The starting design is an 88-residue helical minibinder that rests its first and third helices against a bacterial DUF2493 domain-containing protein.

Target sequence: MRILITGATTWHDDEAIRRELSKLGRAGTVVTGDTPGIDALAISVARELGFEVVPMKKNRADYRAFPGEGWKGLNVRMLETGVDLVLAFHADFDTPGCARGTRHAVELAQSAGIEVRVCRS

Starting design: SEEEREKERKWKRFLGYVLGIIRVRLARLIEEGVPGWRRALRAMERAAYRQARKLERAPEVTRASLRRAFREVFRAVDRASREVRRAQ

Predicted starting complex, target first:
Amino acid sequence: MRILITGATTWHDDEAIRRELSKLGRAGTVVTGDTPGIDALAISVARELGFEVVPMKKNRADYRAFPGEGWKGLNVRMLETGVDLVLAFHADFDTPGCARGTRHAVELAQSAGIEVRVCRS
Amino acid sequence: SEEEREKERKWKRFLGYVLGIIRVRLARLIEEGVPGWRRALRAMERAAYRQARKLERAPEVTRASLRRAFREVFRAVDRASREVRRAQ
């Protein structure tokens, strides 16, 4: 099972991440981005729980595909690794104008029929 | 009808997403200097449009049908990339 964890760069609640990963009832592979907050916490928590962790960074091809918006290219590449579930952690997910990167990943996953769970708190 | 418009939104969003995947894969092949990237692009786009047409023609678009269509495009994109890299 391959899980994308995404969310706010200001996310600090590692217990929320632990809770949601523990609900899966088994280990697997966690894919993350390269930002502080959610990605850094997810790497630490997932390793503690016995998940393999695949951190990914924006690259030149991302920026070539999406000039000025390499984060869109990264979201695409993370999902294309074969993601089965997206766990999104963002307190402001429902606030217009906020959570652009997280919402983009969630919408892409939904467009591909991938299950999404959003944790707001 | 509203049902037809919602179905159209779903398969169009699917198509937009898989074309984004193709754009990222293409950019990578070009950056690596792989000479067959135009052939790979054509194969990838054919797969994307074939699956979008299947969704358009289906009586409904469900999470399961999107998942199946995505898997088919993903396999085709993966295959096309590997074929042009192997030939280099």

On binder helix 1, Tyr17, Ile21 and Val24 cover a largely nonpolar patch that includes target Val76, Leu79, Leu108 and Ala112. Binder Arg25 and Glu31 form salt bridges with target Glu80 and Arg60, respectively. Helix 3 lies against target Glu80, Ala112 and Gly113, and its Arg67 pairs with target Asp84.

All structures and binding outcomes here are computed, not measured. Each trial alters the template, meaning the best design so far, and every substitution is in the binder.

## Trial 1

Problem: Glycine 20 only grazes target Phe66 and Val76. What follows from changing glycine 20 to alanine?

Solution: Predicted binding is greatly improved, and Ala20 enters the template. Its contacts remain slight, while binder Glu31 shifts its packing from target Arg60 to Arg64. Alanine favors a helix more than glycine does, so it may steady helix 1.

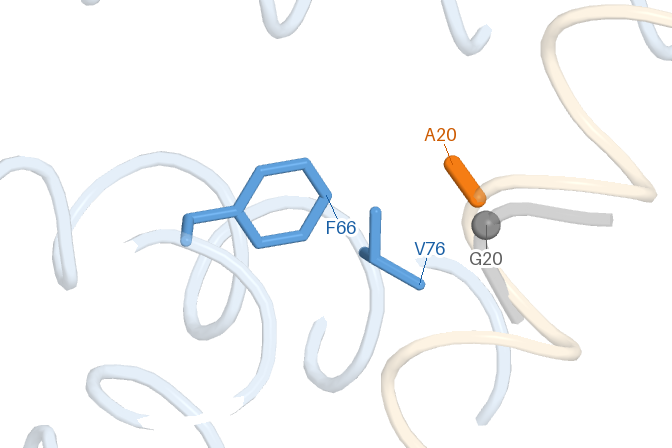
Glycine 20 to alanine beside target Phe66 and Val76, with the old side chain gray, the new one orange and target residues blue. In every panel, a dashed line is a polar contact in that particular model; some don't hold up in repeat predictions, and the text doesn't count them.

## Trial 2

Problem: On helix 3, phenylalanine 74 rests against target Glu80. How does phenylalanine 74 to glutamine fare?

Solution: Predicted affinity falls sharply, and the binder cannot be placed reliably. In this template, the ring may help to seat helix 3.

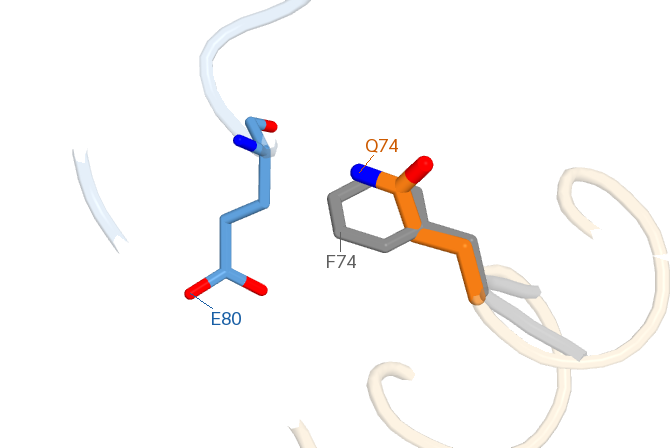
Phenylalanine 74 to glutamine near target Glu80, overlaid on the template's pose.

## Trial 3

Problem: Isoleucine 30 lies against target Arg64. What is the effect of isoleucine 30 to glycine?

Solution: Predicted binding is improved, and Gly30 is carried forward. It has no lasting target contact, but binder Tyr17 leaves target Ser111, meets Val76 and hydrogen-bonds to the backbone of Val76 and Glu80. The gain may come from a small resettling of helix 1.

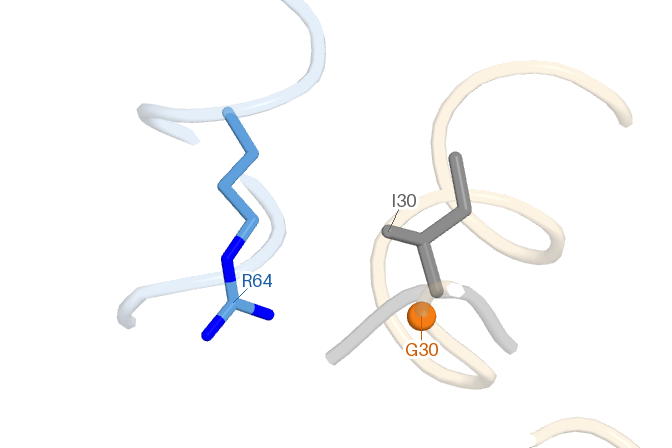
Isoleucine 30 to glycine beside target Arg64.

## Trial 4

Problem: This trial combines arginine 13 to glycine, valine 18 to alanine, lysine 54 to arginine and phenylalanine 74 to glutamine. Binder Arg13 brushes target Ser111, binder Phe74 meets target Glu80, and the other two make no steady contact. What happens?

Solution: Predicted binding is greatly reduced. The binder sits differently, and among the new residues only Gln74 even grazes target Ser111. Losing Phe74 may be responsible, as in trial 2, though the others could contribute.

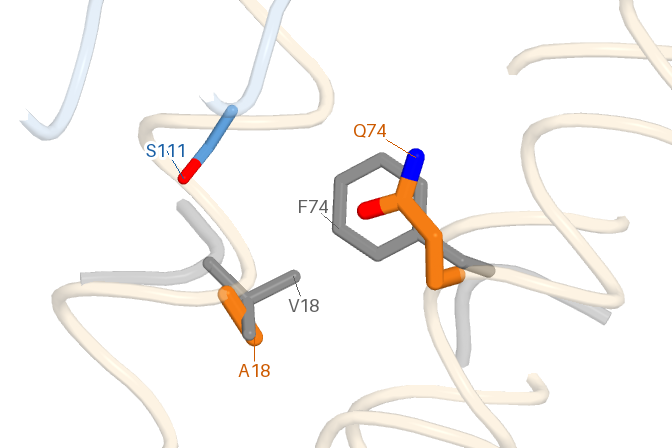
Phenylalanine 74 to glutamine and valine 18 to alanine, with target Ser111 and the template overlaid on the variant's pose.

## Trial 5

Problem: Arginine 28 makes glancing contact with target Ala61. What does arginine 28 to phenylalanine do?

Solution: Predicted affinity falls steeply. The ring hardly reaches target Ala61, while binder Tyr17 loses its backbone hydrogen bonds and shifts from target Val76 to Leu79 and Ser111. Here the substitution seems to disturb helix 1 without adding useful packing.

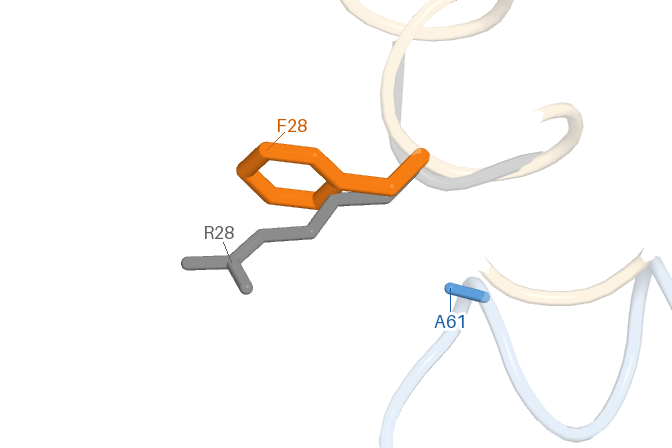
Arginine 28 to phenylalanine beside target Ala61.

## Trial 6

Problem: Arginine 13 skims target Ser111. Tyrosine 17 contacts target Val76, Leu108 and Ala112 and hydrogen-bonds to the target backbone. How do arginine 13 to glycine and tyrosine 17 to phenylalanine fare together?

Solution: Predicted affinity rises, and both join the template. Binder Phe17 gives up the hydrogen bonds but keeps the packing and adds target Leu79, while binder Leu66 reaches target Ser111. Binder Gly13 remains peripheral. A ring without a hydroxyl may better suit this nonpolar patch, although neither substitution is tested alone.

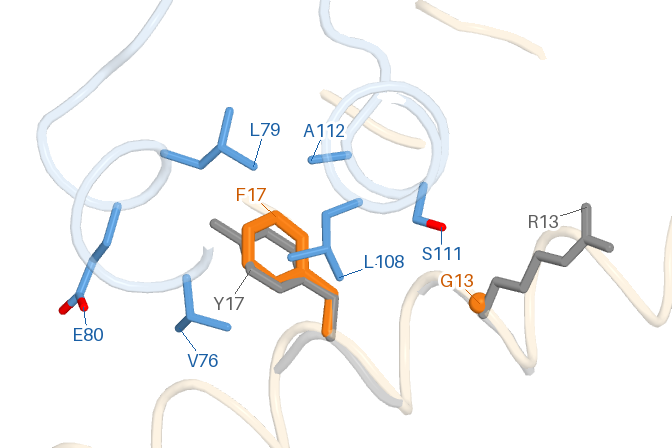
Tyrosine 17 to phenylalanine and arginine 13 to glycine, with target Val76, Leu79, Leu108, Ser111 and Ala112.

## Trial 7

Problem: Phenylalanine 17 covers target Val76, Leu79, Leu108 and Ala112, whereas tryptophan 37, on helix 2, has no regular target partner. What comes of phenylalanine 17 to tyrosine with tryptophan 37 to tyrosine?

Solution: Predicted binding is much reduced, with no dependable pose. The hydroxyl may be costly to bury, but earlier templates accommodate Tyr17, so an effect of losing Trp37 on the binder's fold is also plausible.

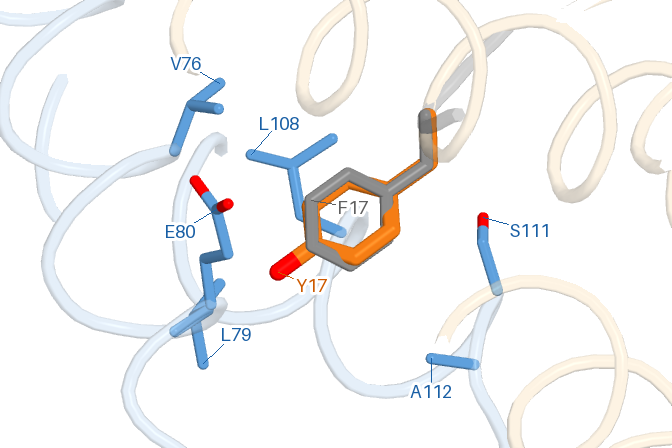
Phenylalanine 17 to tyrosine in the template's pose, among target Val76, Leu79, Leu108 and Ala112.

## Trial 8

Problem: Phenylalanine 17 occupies the nonpolar patch, and glycine 30 has no steady target contact. What results from phenylalanine 17 to glutamate plus glycine 30 to glutamate?

Solution: Predicted affinity falls a long way, and the binder's placement becomes uncertain. Putting a charge among the target's leucines is a likely cause, though the substitution at position 30 may share responsibility.

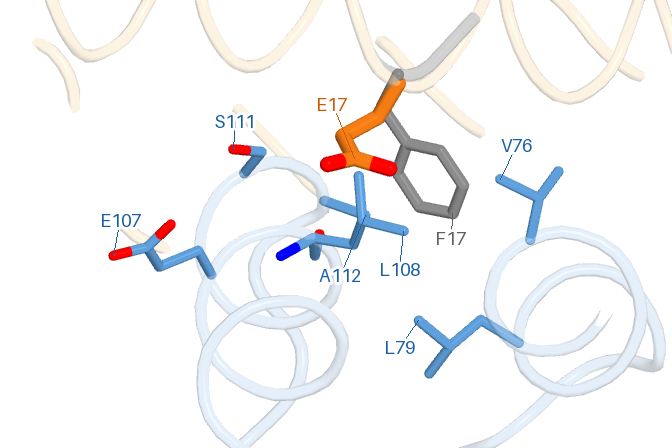
Phenylalanine 17 to glutamate in the template's pose, near target Leu79, Glu107 and Leu108.

## Trial 9

Problem: The substitutions are isoleucine 21 to arginine, arginine 23 to tyrosine, arginine 67 to leucine and phenylalanine 70 to leucine. In order, the old residues contact target Val76 and Glu80; Ala65 and Phe66; Asp84 and Gly113; and Ala112. What is the outcome?

Solution: Predicted binding is severely reduced, and no clear pose emerges. Placing a charge beside target Val76 while removing the partners of Asp84 and the Ala65 backbone could be costly, but the effects cannot be separated.

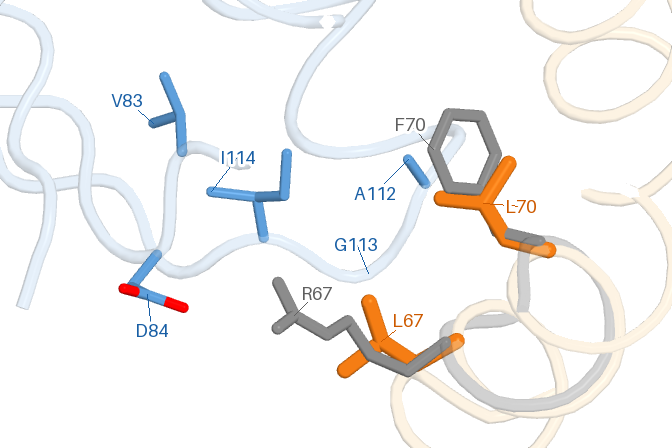
Arginine 67 to leucine and phenylalanine 70 to leucine in the template's pose, near target Asp84, Ala112 and Gly113.

## Trial 10

Problem: Arginine 25 forms a salt bridge with target Glu80. How does the design respond to arginine 25 to valine?

Solution: There is a large fall in predicted affinity. Short, uncharged valine makes no lasting target contact, which suggests that the charge pair matters. Valine's weaker preference for helices may add to the cost.

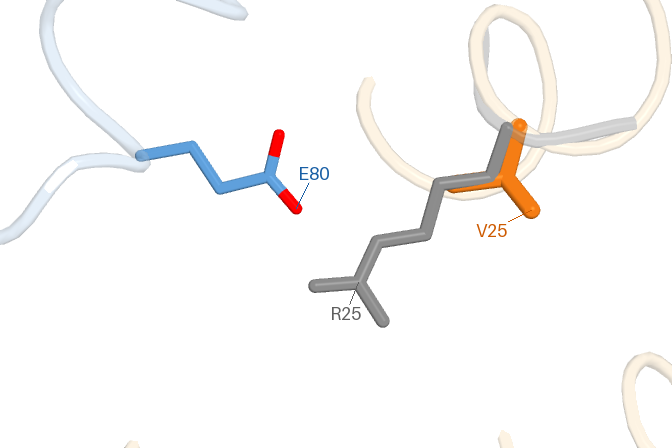
Arginine 25 to valine beside target Glu80.

## Trial 11

Problem: Phenylalanine 14 only brushes target Ser111. What follows from phenylalanine 14 to leucine?

Solution: Predicted binding is greatly reduced, leaving no reliable pose. So slight a contact does not explain this, and the ring may instead support the binder's own packing.

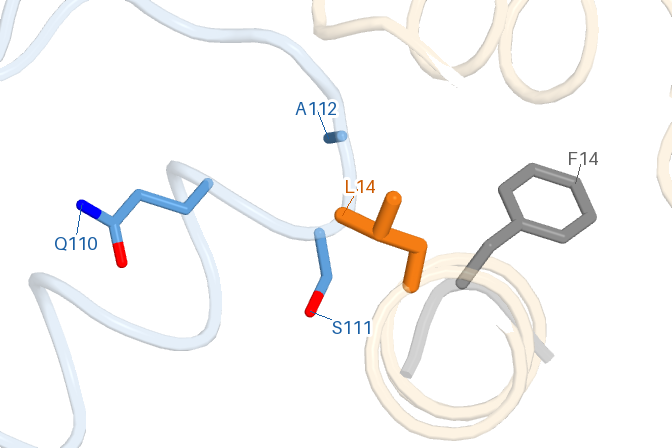
Phenylalanine 14 to leucine in the template's pose, near target Gln110, Ser111 and Ala112.

## Trial 12

Problem: Arginine 28 grazes target Ala61, and phenylalanine 74 leans on target Glu80. What happens when arginine 28 to phenylalanine accompanies phenylalanine 74 to glutamine?

Solution: Predicted binding is essentially unchanged, and the template stays. Binder Phe28 now settles against target Ala61, and binder Gln74 hydrogen-bonds to the backbone of target Glu80. Each is very costly alone in an earlier template, so their effects appear to depend on each other or on intervening substitutions.

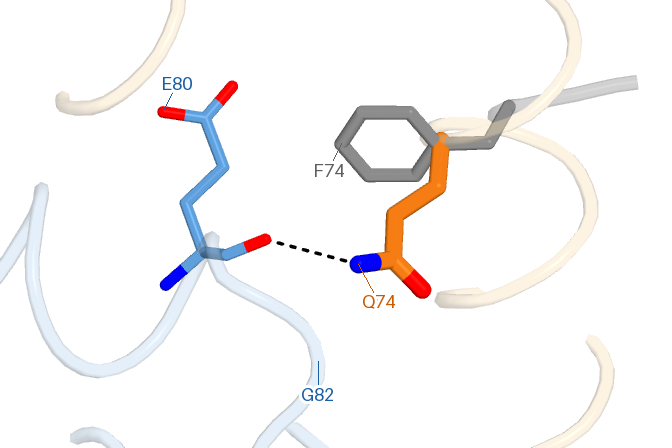
Phenylalanine 74 to glutamine beside target Glu80 and Gly82.

## Trial 13

Problem: This variant carries phenylalanine 14 to tyrosine, phenylalanine 17 to asparagine, arginine 25 to glutamine and arginine 63 to glutamate. On the target, the old residues respectively skim Ser111, cover the nonpolar patch, pair with Glu80 and touch Gly113 and Glu115. How does it fare?

Solution: Predicted affinity falls heavily, and the pose is uncertain. Possible causes include lost nonpolar packing, a lost salt bridge and repulsion between binder Glu63 and target Glu115.

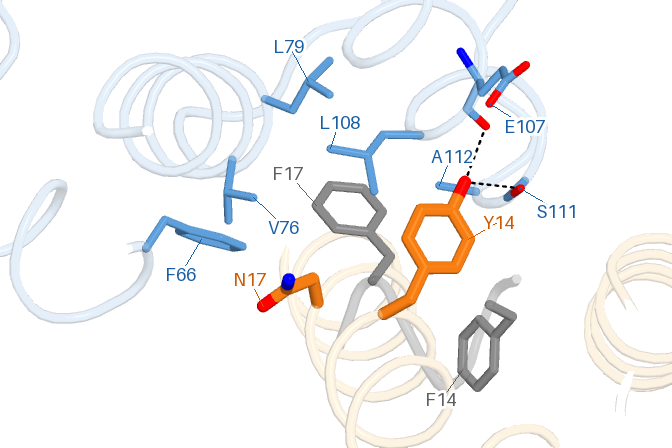
Phenylalanine 17 to asparagine and phenylalanine 14 to tyrosine, with target Val76, Leu79, Leu108 and Ser111.

## Trial 14

Problem: Arginine 28 grazes target Ala61, glycine 30 lacks a steady partner, and phenylalanines 70 and 74 meet target Ala112 and Glu80, respectively. What comes of arginine 28 to phenylalanine, glycine 30 to isoleucine, phenylalanine 70 to valine and phenylalanine 74 to glutamine?

Solution: Predicted binding is improved, and all four enter the template. Binder Phe28 contacts target Ala61 and Arg77, the restored Ile30 meets target Arg64, and binder Val70 retains target Ala112. Binder Gln74 hydrogen-bonds to both backbone and side chain of target Glu80. Some contacts lapse, including that of binder Phe17 with target Val76. Comparison with trial 12 suggests that Ile30, Val70 or both help the other two fit.

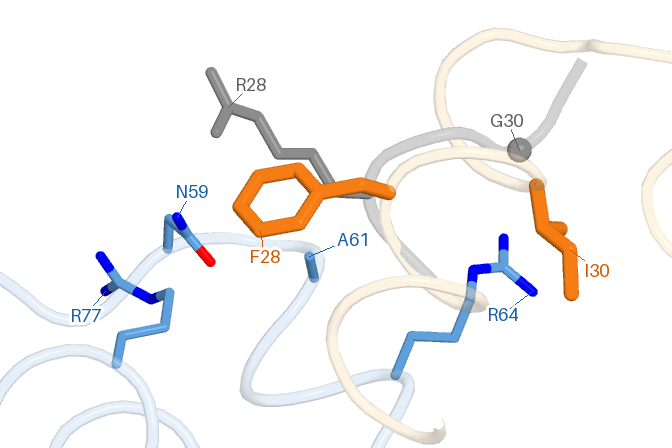
Arginine 28 to phenylalanine and glycine 30 to isoleucine, with target Ala61, Arg64 and Arg77.

## Trial 15

Problem: Valine 24 nestles against target Val76 and Arg77. What does valine 24 to tyrosine do?

Solution: Predicted binding is strongly reduced. The tyrosine touches target Ala61, Asp62, Ala65 and Arg77, hydrogen-bonding to Asp62 and Arg77, but binder Ile21, Ala27 and Phe28 lose their respective contacts with target Val76, Ala61 and Arg77. The bulky ring probably wedges its neighbors away.

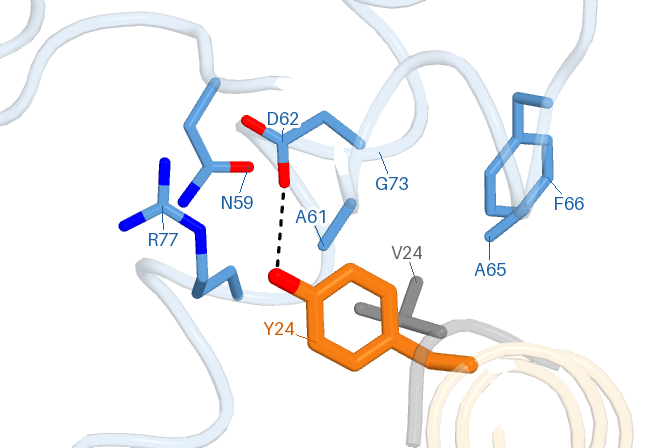
Valine 24 to tyrosine among target Ala61, Asp62, Ala65 and Arg77.

## Trial 16

Problem: Phenylalanine 17 contacts target Leu79, Leu108 and Ala112, while arginine 67 pairs with target Asp84 and rests on Gly113. What results from phenylalanine 17 to methionine with arginine 67 to threonine?

Solution: Predicted affinity falls. Methionine keeps the ring's partners, but threonine only brushes target Ala112 and Gly113, and binder Gln74 loses its hydrogen bonds to target Glu80. This points toward a looser helix 3 without the salt bridge, though methionine may contribute.

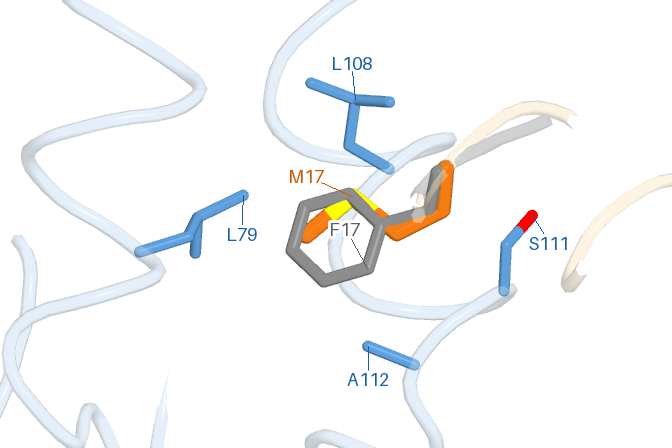
Phenylalanine 17 to methionine among target Leu79, Leu108 and Ala112.

## Trial 17

Problem: Phenylalanine 28 touches target Ala61 and Arg77, and glutamate 31 forms salt bridges with target Arg60 and Arg64. How do phenylalanine 28 to glutamine and glutamate 31 to glycine fare?

Solution: Predicted binding is about unchanged, so neither is kept. Glutamine still meets target Ala61, while glycine scarcely reaches target Arg64. Binder Gln74 loses its hydrogen bond to the side chain of target Glu80, but the backbone of binder Ala27 gains one to target Arg64. That bond may compensate, or the salt bridges may be worth little.

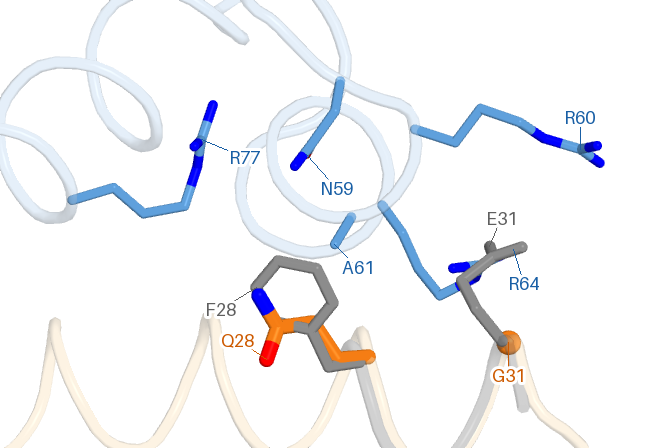
Phenylalanine 28 to glutamine and glutamate 31 to glycine, with target Arg60, Ala61, Arg64 and Arg77.

## Trial 18

Problem: Glutamate 31 pairs with target Arg60 and Arg64, and glutamine 74 hydrogen-bonds to target Glu80. What follows from glutamate 31 to lysine with glutamine 74 to leucine?

Solution: Predicted affinity falls sharply. The binder adopts another pose, with the lysine skimming target Gly82 and Asp84 and the leucine grazing target Ser111. Repulsion from the target's arginines and the lost hydrogen bonds could both play a part.

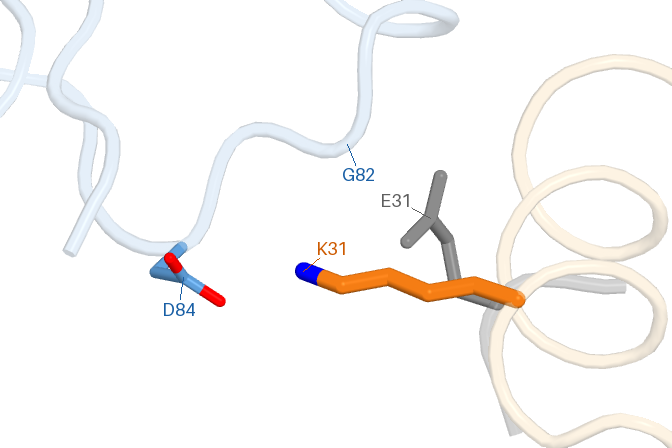
Glutamate 31 to lysine near target Gly82 and Asp84, with the template overlaid on the variant's pose.

## The final design and what the target wants

The best design is the one from trial 14, with predicted binding greatly improved over the start. It differs from the start in carrying Gly13, Phe17, Ala20, Phe28, Val70 and Gln74.

Final design: SEEEREKERKWKGFLGFVLAIIRVRLAFLIEEGVPGWRRALRAMERAAYRQARKLERAPEVTRASLRRAVREVQRAVDRASREVRRAQ

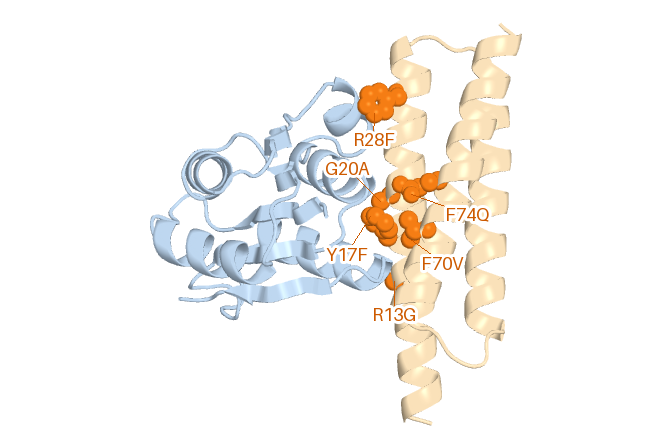
The whole final complex, with the target pale blue, the binder pale orange and side chains that differ from the start as orange spheres.

The predictions favor a nonpolar face on binder helix 1: phenylalanine at 17 against target Leu79, Leu108 and Ala112, alanine rather than glycine at 20, and compact hydrophobic side chains at 21 and 24 over target Val76. Around it, they favor binder arginines at 25 and 67, opposite target Glu80 and Asp84. Binder Arg23 and Arg63 add contacts near target Ala65 and Glu115, though neither is tested alone.

Binder Phe28, Ile30, Val70 and Gln74 are favored as a set, with the glutamine hydrogen-bonding to target Glu80. Binder Glu31 complements target Arg60 and Arg64, yet appears dispensable in at least one combination.

The predictions argue against a bulky ring at binder position 24, against losing the salt bridge at 25, and against trading Phe14 for leucine despite its slight contact. Less certainly, because these substitutions come in groups, they also disfavor charged or strongly polar side chains at 17 and 21 and a positive charge at 31.